# Fitting a Nanobody to an Arginine-Rich Strand

Some protein surfaces offer a binder two kinds of chemistry at once. The site considered here has a greasy patch suited to flat, nonpolar side chains, and beside it a cluster of arginines that calls for negative charge or aromatic rings. A good binder must satisfy both without burying a charge that has no partner. The target is a ribosomal RNA methyltransferase of the RrmJ/FtsJ type from an unclassified Desulfotomaculum, and the sequence shown may be only one domain of it. The binder is a nanobody, a single antibody domain that makes contact mainly through three loops, CDR1, CDR2 and CDR3.

Target sequence: MINIFLDDLREPPEDFVLVKTVEECIEKLKNNQVDILSLDYDLGNGQLTGYDLVKWLVSNHLYPNVIILHSMSRSGRESMLALLEANKPGRVRVLNRGRVY

Starting nanobody: DVQLVESGGGLVQPGGSLRLSCAASGDVTEDSLLGWYRQAPGKQRELVATIFRTVYKEYADSVKGRFTISRDNAKNTVYLQMNSLRPEDTAVYYCNAEVMTGSSKQIDYWGQGTLVTVSS

Modelled complex:
């Protein structure tokens, strides 16, 4: 199994494979068993967003074990979370990282 | 129920080091997100570092390269190694555990805080 970090700007955590676009992320998801998928929402101008990736996961029934929503965009995280909660299998865990204190 | 017991705070000179520990008890598992937050006087509480399992680590930009979060799952203990401390690191440091109660529902638990003072 591999772990994937989808982010166009940040360095990935140790032992994560970096992908910078939704298209690259999909390629990895098709060709690997994925344990943790960590998603940003905003991937740059002209790029599909993390929300578009979540739509793809739902449409293809191809889920990792754990999804981390690491985006700083509250609205982006909330939209991704809502779509995942409405569609994902119960085995799939989602961590929403956008907590404010 | 979860209890978080912090230790390791204190007074240290600039450039010094401290190691914070947070012992978690109760329903904390490897799938619980553990972290450190801090609150300086007159400021809002801010993220310092989080760790999921032993591999997914995030840091605030202000502490990258100086602080290291780690976790001993056997002891349910999370650590924060703080090196090259600066006066602006002075704050009360809080341990946090986000415990999953289902696939996406979370309950937050907080420690009482440990004071770190960086002063010459």
């Amino acid at each position: 199994m591999i772990n994937i970090f989808l982010d166009d700007l940040r360095e990935p955590p140790e032992d994560f494979v970096l992908v910078k676009t939704v298209e690259e992320c999909i390629e990895k998801l098709k060709n690997n068993q994925v344990d943790i998928l960590s998603l940003d929402y905003d991937l740059g101008n002209g790029q599909l967003t993390g929300y578009d990736l979540v739509k793809w996961l739902v449409s293809n029934h191809l889920y990792p074990n754990v999804i981390i929503l690491h985006s700083m965009s509250r609205s982006g995280r909330e939209s991704m979370l809502a779509l995942l909660e409405a569609n994902k299998p119960g085995r799939v865990r989602v961590l929403n990282r956008g907590r404010v204190y | 129920d979860v209890q978080l017991v912090e230790s390791g705070g204190g007074l240290v000179q600039p450039g010094g080091s401290l190691r914070l520990s947070c012992a978690a008890s109760g329903d904390v598992t490897e799938d619980s997100l553990l972290g450190w937050y801090r609150q300086a006087p007159g400021k809002q509480r801010e993220l310092v570092a989080t760790i999921f399992r032993t591999v997914y680590k995030e840091y605030a930009d202000s502490v990258k390269g100086r602080f290291t979060i780690s976790r001993d799952n056997a002891k349910n203990t999370v650590y924060l190694q703080m090196n090259s401390l600066r006066p602006e690191d002075t704050a009360v440091y809080y341990c946090n555990a986000e415990v999953m109660t289902g696939s996406s529902k979370q309950i937050d638990y907080w420690g009482q805080g440990t004071l770190v003072t960086v002063s010459s």

Residues are numbered sequentially along each chain as shown. All structures and binding outcomes below were computed by a structure prediction model; none was measured.

On the target, Ile36, Val66, Ile68 and Leu95 form the greasy patch, and Arg93, Arg97 and Arg99 supply the positive charge. Pro13, Glu14 and Phe16 lie in a nearby loop, and Tyr101 sits near the chain's end. In the starting model, the binder's Phe52 covered the patch, while its Glu58 and Glu98 paired with target arginines.

## CDR2 near Phe16 and Asp35

The first variant combined two CDR2 substitutions, tyrosine 56 to lysine and glutamate 58 to leucine. Its interface with the target was plausibly less stable than that of the starting design. Tyr56 had packed against target residues Phe5, Pro13, Phe16 and Ile68 and hydrogen-bonded to Ser38, while Glu58 had formed a salt bridge with target Arg97. The model could not place either replacement with confidence. Leucine carries no charge to pair with an arginine, which may be part of the reason, but the two changes were not separated. The starting nanobody remained the working design.

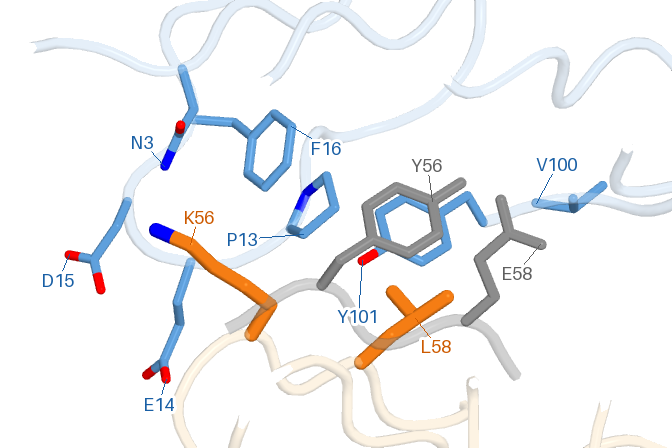
Tyrosine 56 to lysine and glutamate 58 to leucine, with the old side chains in gray, the new ones in orange and target residues, including Pro13, Phe16 and Tyr101, in blue. In every panel, a dashed line is a polar contact in that particular model; the text counts only contacts that most of the models share.

The next variant carried arginine 53 to serine in CDR2 and threonine 101 to valine in CDR3. On the target, this pair was a probable impairment. Arg53 had formed a salt bridge with target Asp35, whereas Thr101 had made no lasting contact. Neither new side chain settled into a trustworthy position. Serine is neutral and cannot replace the salt bridge, a likely contributor to the loss. The working design was unchanged.

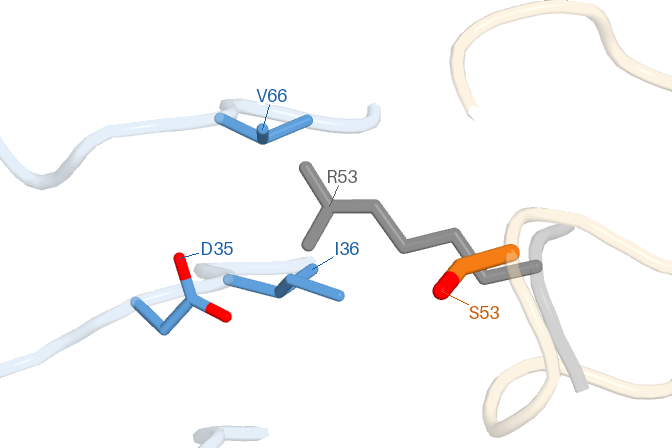
Arginine 53 to serine, shown with target residues Asp35, Ile36 and Val66.

Arginine 53 to tyrosine then tested the same position alone. Predicted affinity was diminished against the working design, which again stood. Tyrosine is large and can pack, but it is also neutral, so the salt bridge with target Asp35 probably had no substitute. The model gave no reliable placement for the new ring.

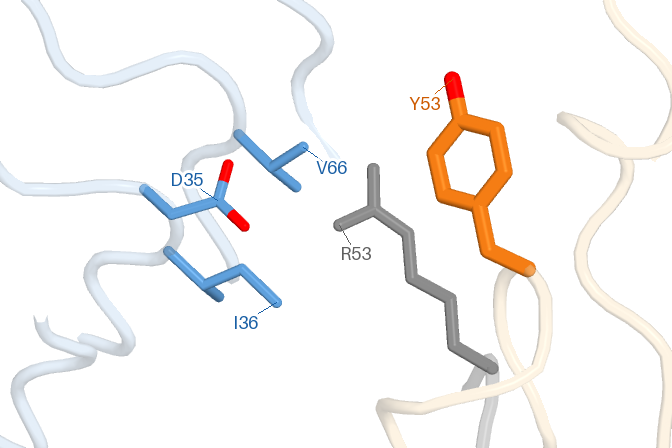
Arginine 53 to tyrosine, shown with target residues Asp35, Ile36 and Val66.

## CDR3 near Glu85

Two CDR3 substitutions came next, serine 103 to lysine and aspartate 108 to tyrosine. According to the structural model, the pair left binding to the target essentially unaffected, and it was not carried forward. Ser103 had only grazed target residues Glu85, Lys88, Arg93 and Val94, and Lys103 came only loosely near Glu85. Position 108 had no lasting contact before or after. With so little touching the target, a small effect is unsurprising.

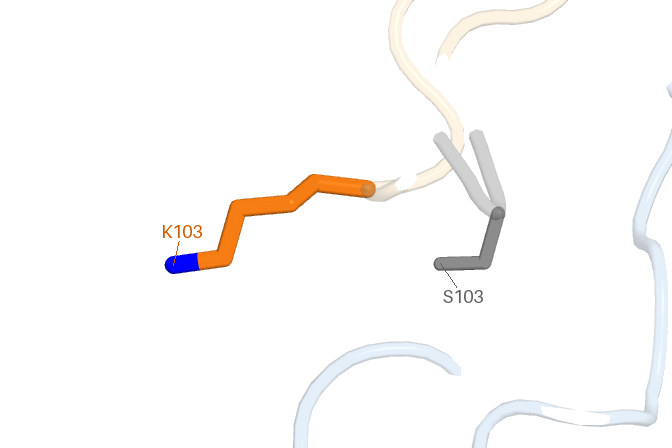
Serine 103 to lysine, with the earlier binder laid onto the new pose and no target residue close enough to be drawn.

## CDR2 over the greasy patch and Arg97

Phenylalanine 52 to tyrosine changed the CDR2 side chain that covers the greasy patch. For this variant, predicted binding to the target was higher, and Tyr52 entered the working design. Both rings packed on the same target residues, Ile36, Val66 and Leu95. The substitution kept the aromatic ring and added a hydroxyl group, but the listed contacts do not show why that helped.

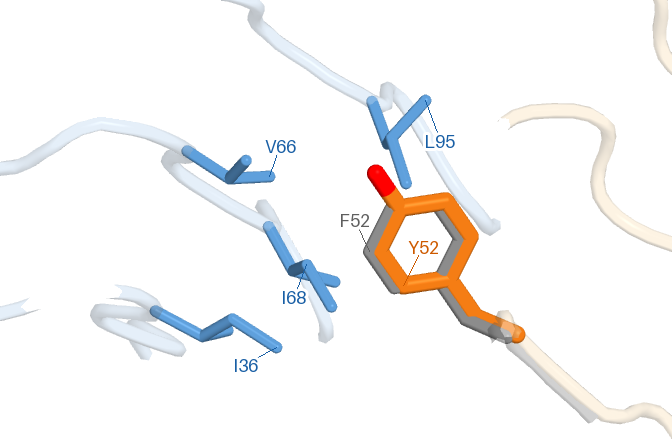
Phenylalanine 52 to tyrosine, shown with target residues Ile36, Val66, Ile68 and Leu95.

Glutamate 58 to phenylalanine was then tried by itself. In this variant the binder's predicted hold on the target was weaker, so Glu58 stayed. It had been in a salt bridge with target Arg97, and the model was unsure where the phenylalanine would go. The loss of a negative charge beside an arginine is a plausible cause.

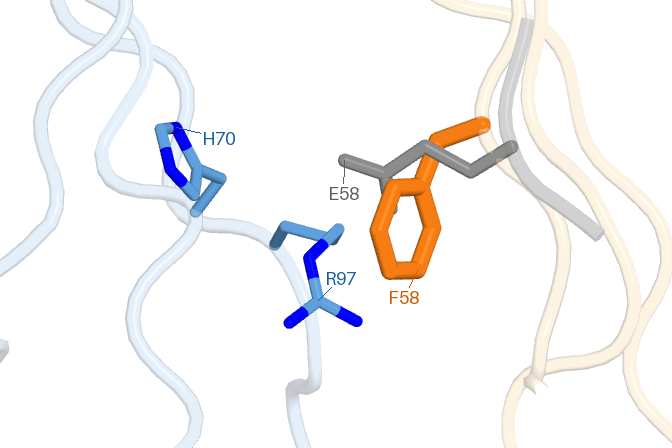
Glutamate 58 to phenylalanine, shown with target residues His70 and Arg97.

## CDR1 and CDR3 over Leu95 and Arg97

The following variant joined leucine 33 to phenylalanine in CDR1 with methionine 100 to tyrosine in CDR3. The interface with the target was plausibly far more stable, and both substitutions were carried forward. In the preceding model Leu33 had no lasting contact, but Phe33 packed on target Arg97. Met100 had packed on target Leu95, and Tyr100 covered both Leu95 and Arg97. The binder also shifted: Tyr56 gained a hydrogen bond to Arg97, while Arg53 lost its salt bridge with Asp35. Aromatic rings pack well against arginine, which probably helped, though this variant cannot divide the credit.

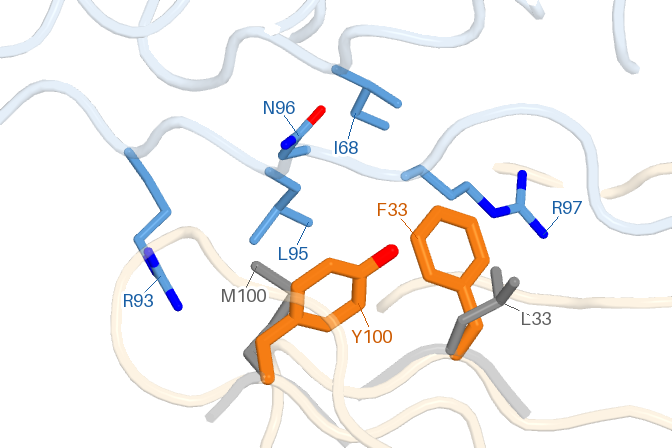
Methionine 100 to tyrosine and leucine 33 to phenylalanine, with the earlier binder laid onto the new pose and target residues including Leu95 and Arg97.

Tyrosine 100 to histidine and glycine 102 to arginine were then made together in CDR3. On the target, this was a probable impairment, and the working design stood. His100 still packed on target Leu95 and Arg97. Arg102, however, had no lasting contact, where the backbone of Gly102 had hydrogen-bonded to Arg93. Hydrogen bonds from Tyr56 to Arg97 and from Ser103 to Glu85 also vanished. An added positive charge near the target's arginines may have been unwelcome, but the effects of the two changes remain entangled.

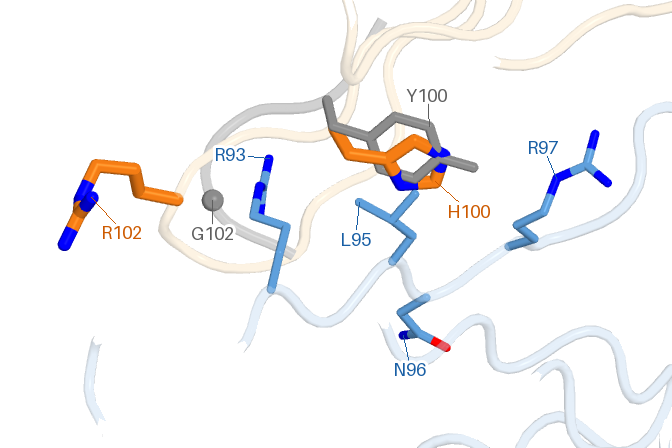
Tyrosine 100 to histidine and glycine 102 to arginine, shown with target residues Arg93, Leu95, Asn96 and Arg97.

Another variant paired aspartate 31 to tyrosine in CDR1 with glutamate 98 to valine in CDR3. Predicted affinity was greatly diminished against the working design, which was kept. Asp31 had formed a salt bridge with target Arg93, and Glu98 had formed one with Arg97. Tyr31 still packed on Arg93, but Val98 merely brushed Arg97, and the pose shifted. Two negative charges facing arginines were gone, the likeliest reason for so large a drop.

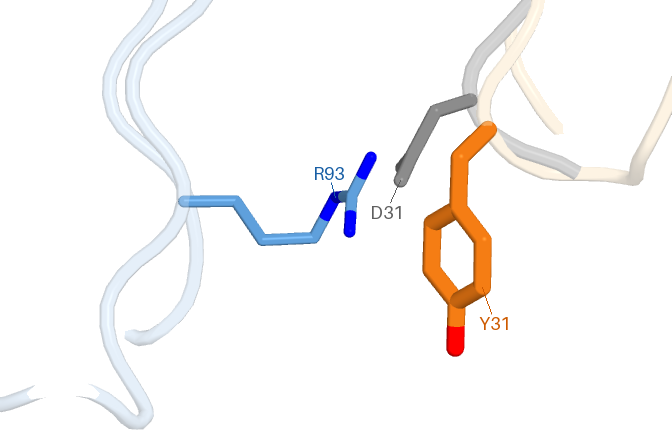
Aspartate 31 to tyrosine, shown with target residue Arg93.

Tyrosine 100 to serine isolated one of the aromatic positions. According to the structural model, it strongly decreased binding to the target, so Tyr100 was retained. Serine made no lasting contact where tyrosine had packed on target Leu95 and Arg97. The pose moved, and the salt bridge between Arg53 and target Asp35 returned without rescuing the prediction. Serine is probably too small to fill the space left by the ring.

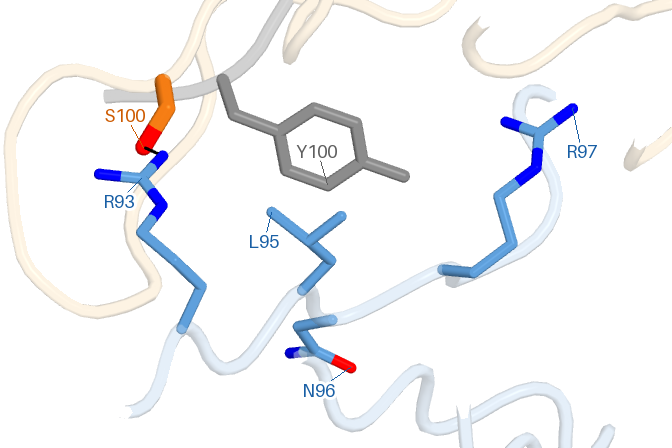
Tyrosine 100 to serine, shown with target residues Arg93, Leu95, Asn96 and Arg97.

Phenylalanine 33 to valine did the same for CDR1. Predicted binding to the target was far lower, and Phe33 was retained. Valine only skimmed target Leu95 and Arg97, whereas phenylalanine had packed on Arg97. The binder shifted again, and Tyr56 exchanged its hydrogen bond to Arg97 for one to Ser38. The smaller side chain, lacking a ring, likely gave the arginine too little surface.

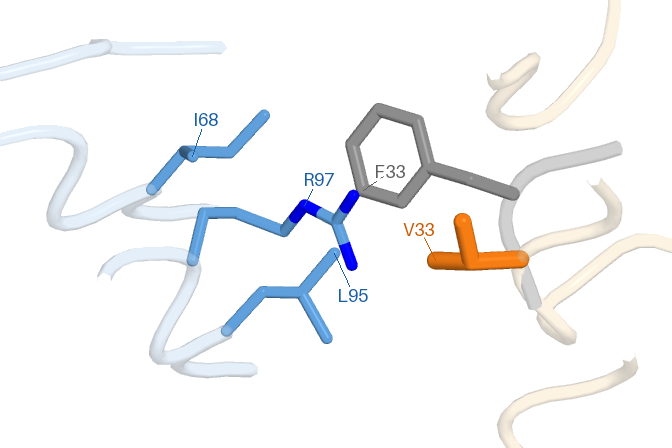
Phenylalanine 33 to valine, shown with target residues Ile68, Leu95 and Arg97.

## CDR2 from the greasy patch to Tyr101

Tyrosine 52 to tryptophan returned to the greasy patch. In this variant the binder's predicted hold on the target was about the same, and Tyr52 was kept. Both side chains packed on target Ile36, Val66, Ile68 and Leu95. Nearby, Tyr56 traded its hydrogen bond to Arg97 for one to Ser38, while Thr50 gained one to Arg97. The patch apparently accepts either large aromatic ring.

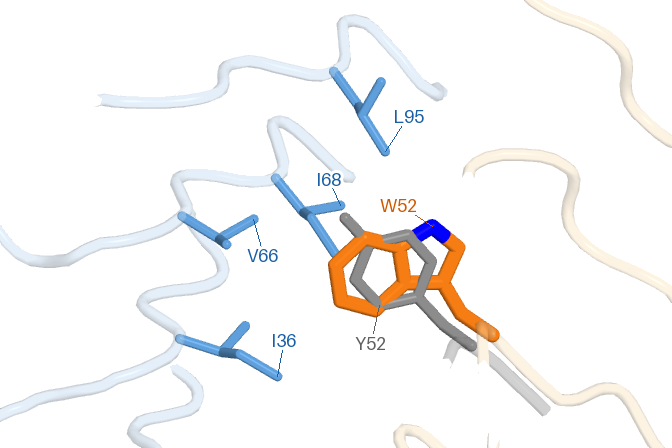
Tyrosine 52 to tryptophan, shown with target residues Ile36, Val66, Ile68 and Leu95.

Glutamate 58 to phenylalanine was tried again, now in the shifted pose and together with serine 104 to lysine in CDR3. The interface with the target was plausibly more stable, and both substitutions joined the working design. Glu58 had by then only brushed target Arg97 and Tyr101, so there was little salt bridge left to lose. Phe58 packed on Tyr101, a natural partner for another aromatic ring. Lys104, like Ser104, had no lasting contact, yet its share in the gain cannot be excluded.

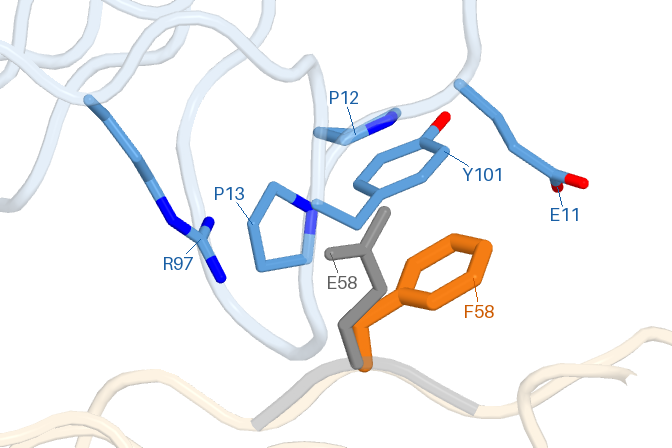
Glutamate 58 to phenylalanine, shown with target residues Glu11, Pro12, Pro13, Arg97 and Tyr101.

## Acidic side chains facing the arginines

Valine 55 to threonine in CDR2 was combined with glutamate 98 to arginine in CDR3. On the target, this was a probable and severe impairment, and the working design stood. Glu98 had formed salt bridges with target Arg97 and Arg99. Arg98 hydrogen-bonded to the backbone of Arg97, but also set like charge against like. That repulsion probably weighed heavily, since position 55 made only glancing contacts before and after. Still, the two changes were not tested apart.

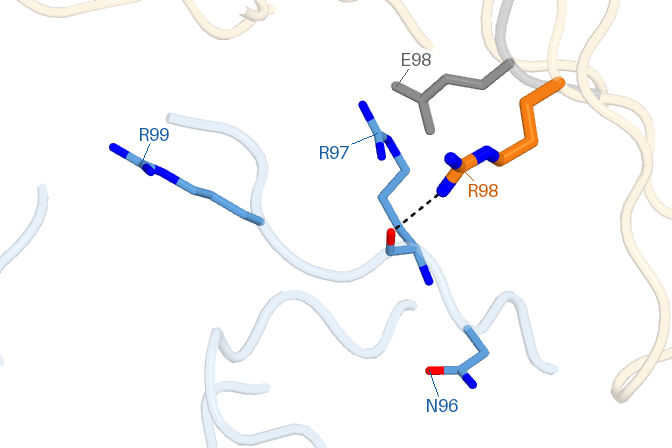
Glutamate 98 to arginine, shown with target residues Asn96, Arg97 and Arg99.

Aspartate 31 to valine examined the CDR1 charge alone. Predicted affinity was greatly diminished against the working design, which kept Asp31. The aspartate had packed on target Arg93 and formed a salt bridge with it. Valine had no lasting contact, and the binder adopted a different pose. Valine cannot supply the negative charge, a likely reason for the loss.

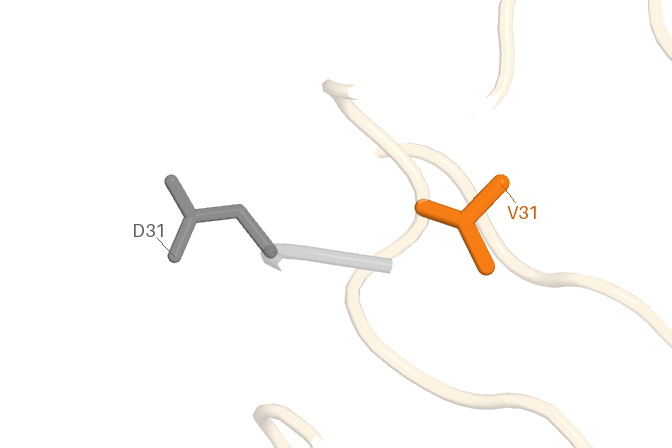
Aspartate 31 to valine, with the earlier binder laid onto the new pose and no target residue close enough to be drawn.

## CDR2 at the proline loop

Tyrosine 56 to serine was joined to tyrosine 59 to leucine. According to the structural model, the pair decreased binding to the target, and neither was adopted. Tyr56 had packed on target Pro13, Phe16 and Ile68 and hydrogen-bonded to Arg97 and to the backbone of Val100. Ser56 retained only the packing on Phe16. Position 59 barely met target Glu14 in either form, so the loss of Tyr56's large ring is the likelier cause, though not a proven one.

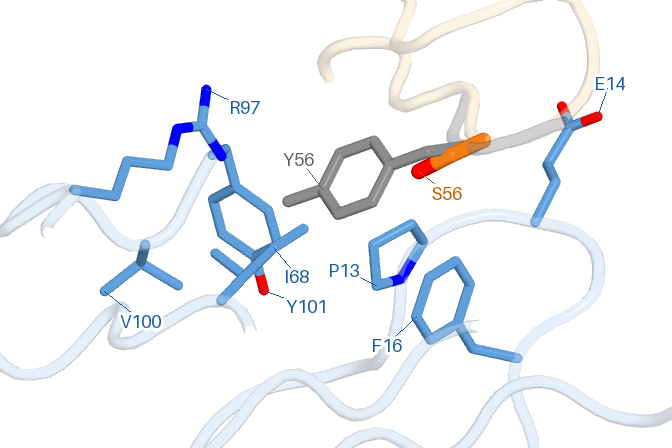
Tyrosine 56 to serine, shown with target residues including Pro13, Phe16, Ile68, Arg97 and Val100.

Tyrosine 52 to arginine and tyrosine 56 to glycine removed two CDR2 rings at once. Predicted binding to the target was far lower, and the working design was unchanged. Tyr52 had covered target Ile36, Val66 and Leu95, and Tyr56 had held the contacts just described. Neither replacement was positioned reliably. A charged side chain suits a greasy patch poorly, and glycine has no side chain to pack, but their separate costs are unknown.

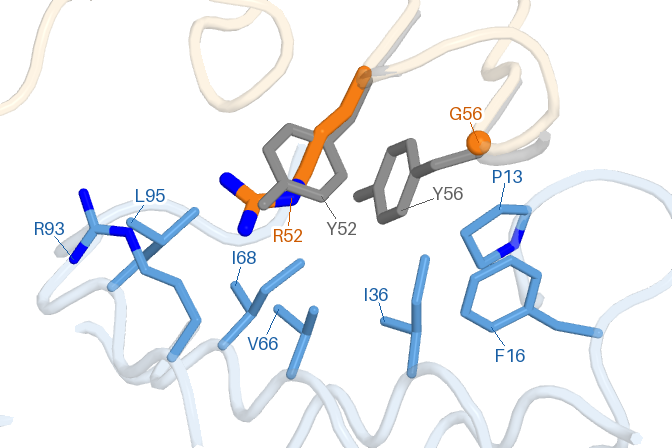
Tyrosine 52 to arginine and tyrosine 56 to glycine, with the variant laid onto the earlier design's pose and target residues including Phe16, Ile36, Val66 and Leu95.

## CDR3 beside Arg99

Lysine 105 to tyrosine and aspartate 108 to tryptophan altered two CDR3 residues near target Arg99. In this variant the binder's predicted hold on the target was weaker, so neither was carried forward. Lys105 had placed like charge near Arg99, and Tyr105 had no lasting contact. Asp108 had formed a salt bridge with Arg99, which Trp108 only grazed. Tyr56 also lost its hydrogen bonds to Arg97 and to the backbone of Val100. Losing the aspartate's charge may have outweighed any relief at position 105.

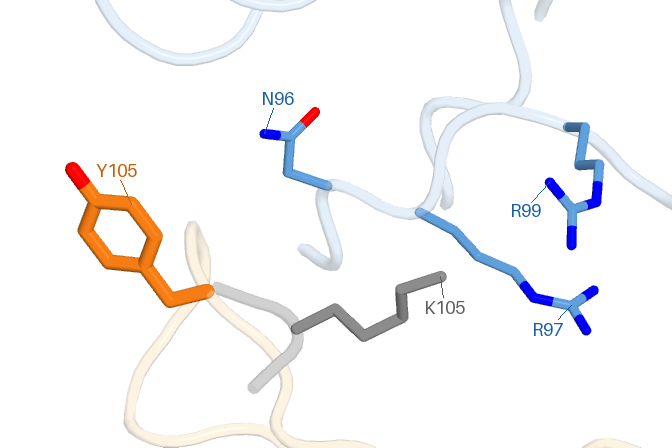
Lysine 105 to tyrosine, shown with target residues Asn96, Arg97 and Arg99.

## The assembled interface

The best design by prediction was therefore the starting nanobody with Phe33, Tyr52, Phe58, Tyr100 and Lys104. Its computed binding was far better than the start's, and the model was confident of its interface.

Final nanobody: DVQLVESGGGLVQPGGSLRLSCAASGDVTEDSFLGWYRQAPGKQRELVATIYRTVYKFYADSVKGRFTISRDNAKNTVYLQMNSLRPEDTAVYYCNAEVYTGSKKQIDYWGQGTLVTVSS

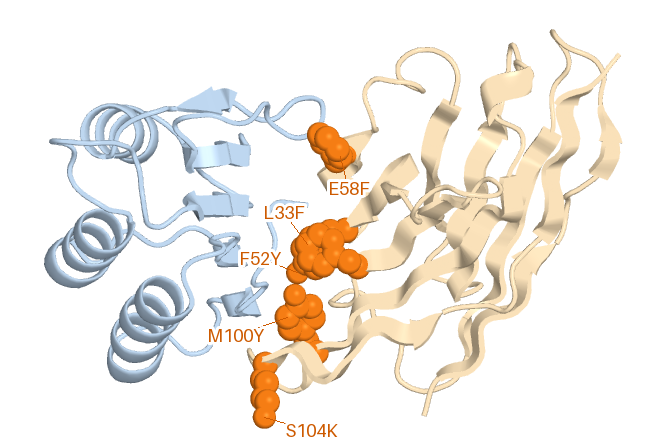
The whole final complex, with the target in pale blue, the binder in pale orange and the side chains that differ from the start as orange spheres.

## What this target wants from a binder

The predictions favor aromatic side chains over the target's greasy patch and its neighboring arginine. At position 33, phenylalanine was favored over valine, and at 100, tyrosine over serine, each by a wide margin in a single substitution. At 52, tyrosine was predicted better than phenylalanine and about equal to tryptophan; arginine fared badly, though alongside a change at 56. Tyrosine also appears valuable at 56, since lysine, serine and glycine all accompanied losses, but always with a second substitution.

Facing the arginines, the predictions favor negative charge. Asp31 has the clearest support, because valine alone was very costly there. Glu98 probably matters too, as valine and arginine both coincided with large losses, again in pairs. Asp108 may help once it reaches target Arg99, but the evidence comes from one combined variant.

Context matters as well. Phenylalanine at 58 was unfavorable when glutamate held a salt bridge with target Arg97, yet favorable, together with Lys104, after the pose had shifted and target Tyr101 was within reach. Likewise, Arg53 mattered in the early pose, but its salt bridge with target Asp35 was absent from the final one, where the position was not retested.

The things to avoid, then, are small side chains at 33 and 100, loss of the acidic residue at 31, and, more tentatively, added positive charge beside the target's arginines. These remain computed preferences, and only experiment can show whether the nanobody binds.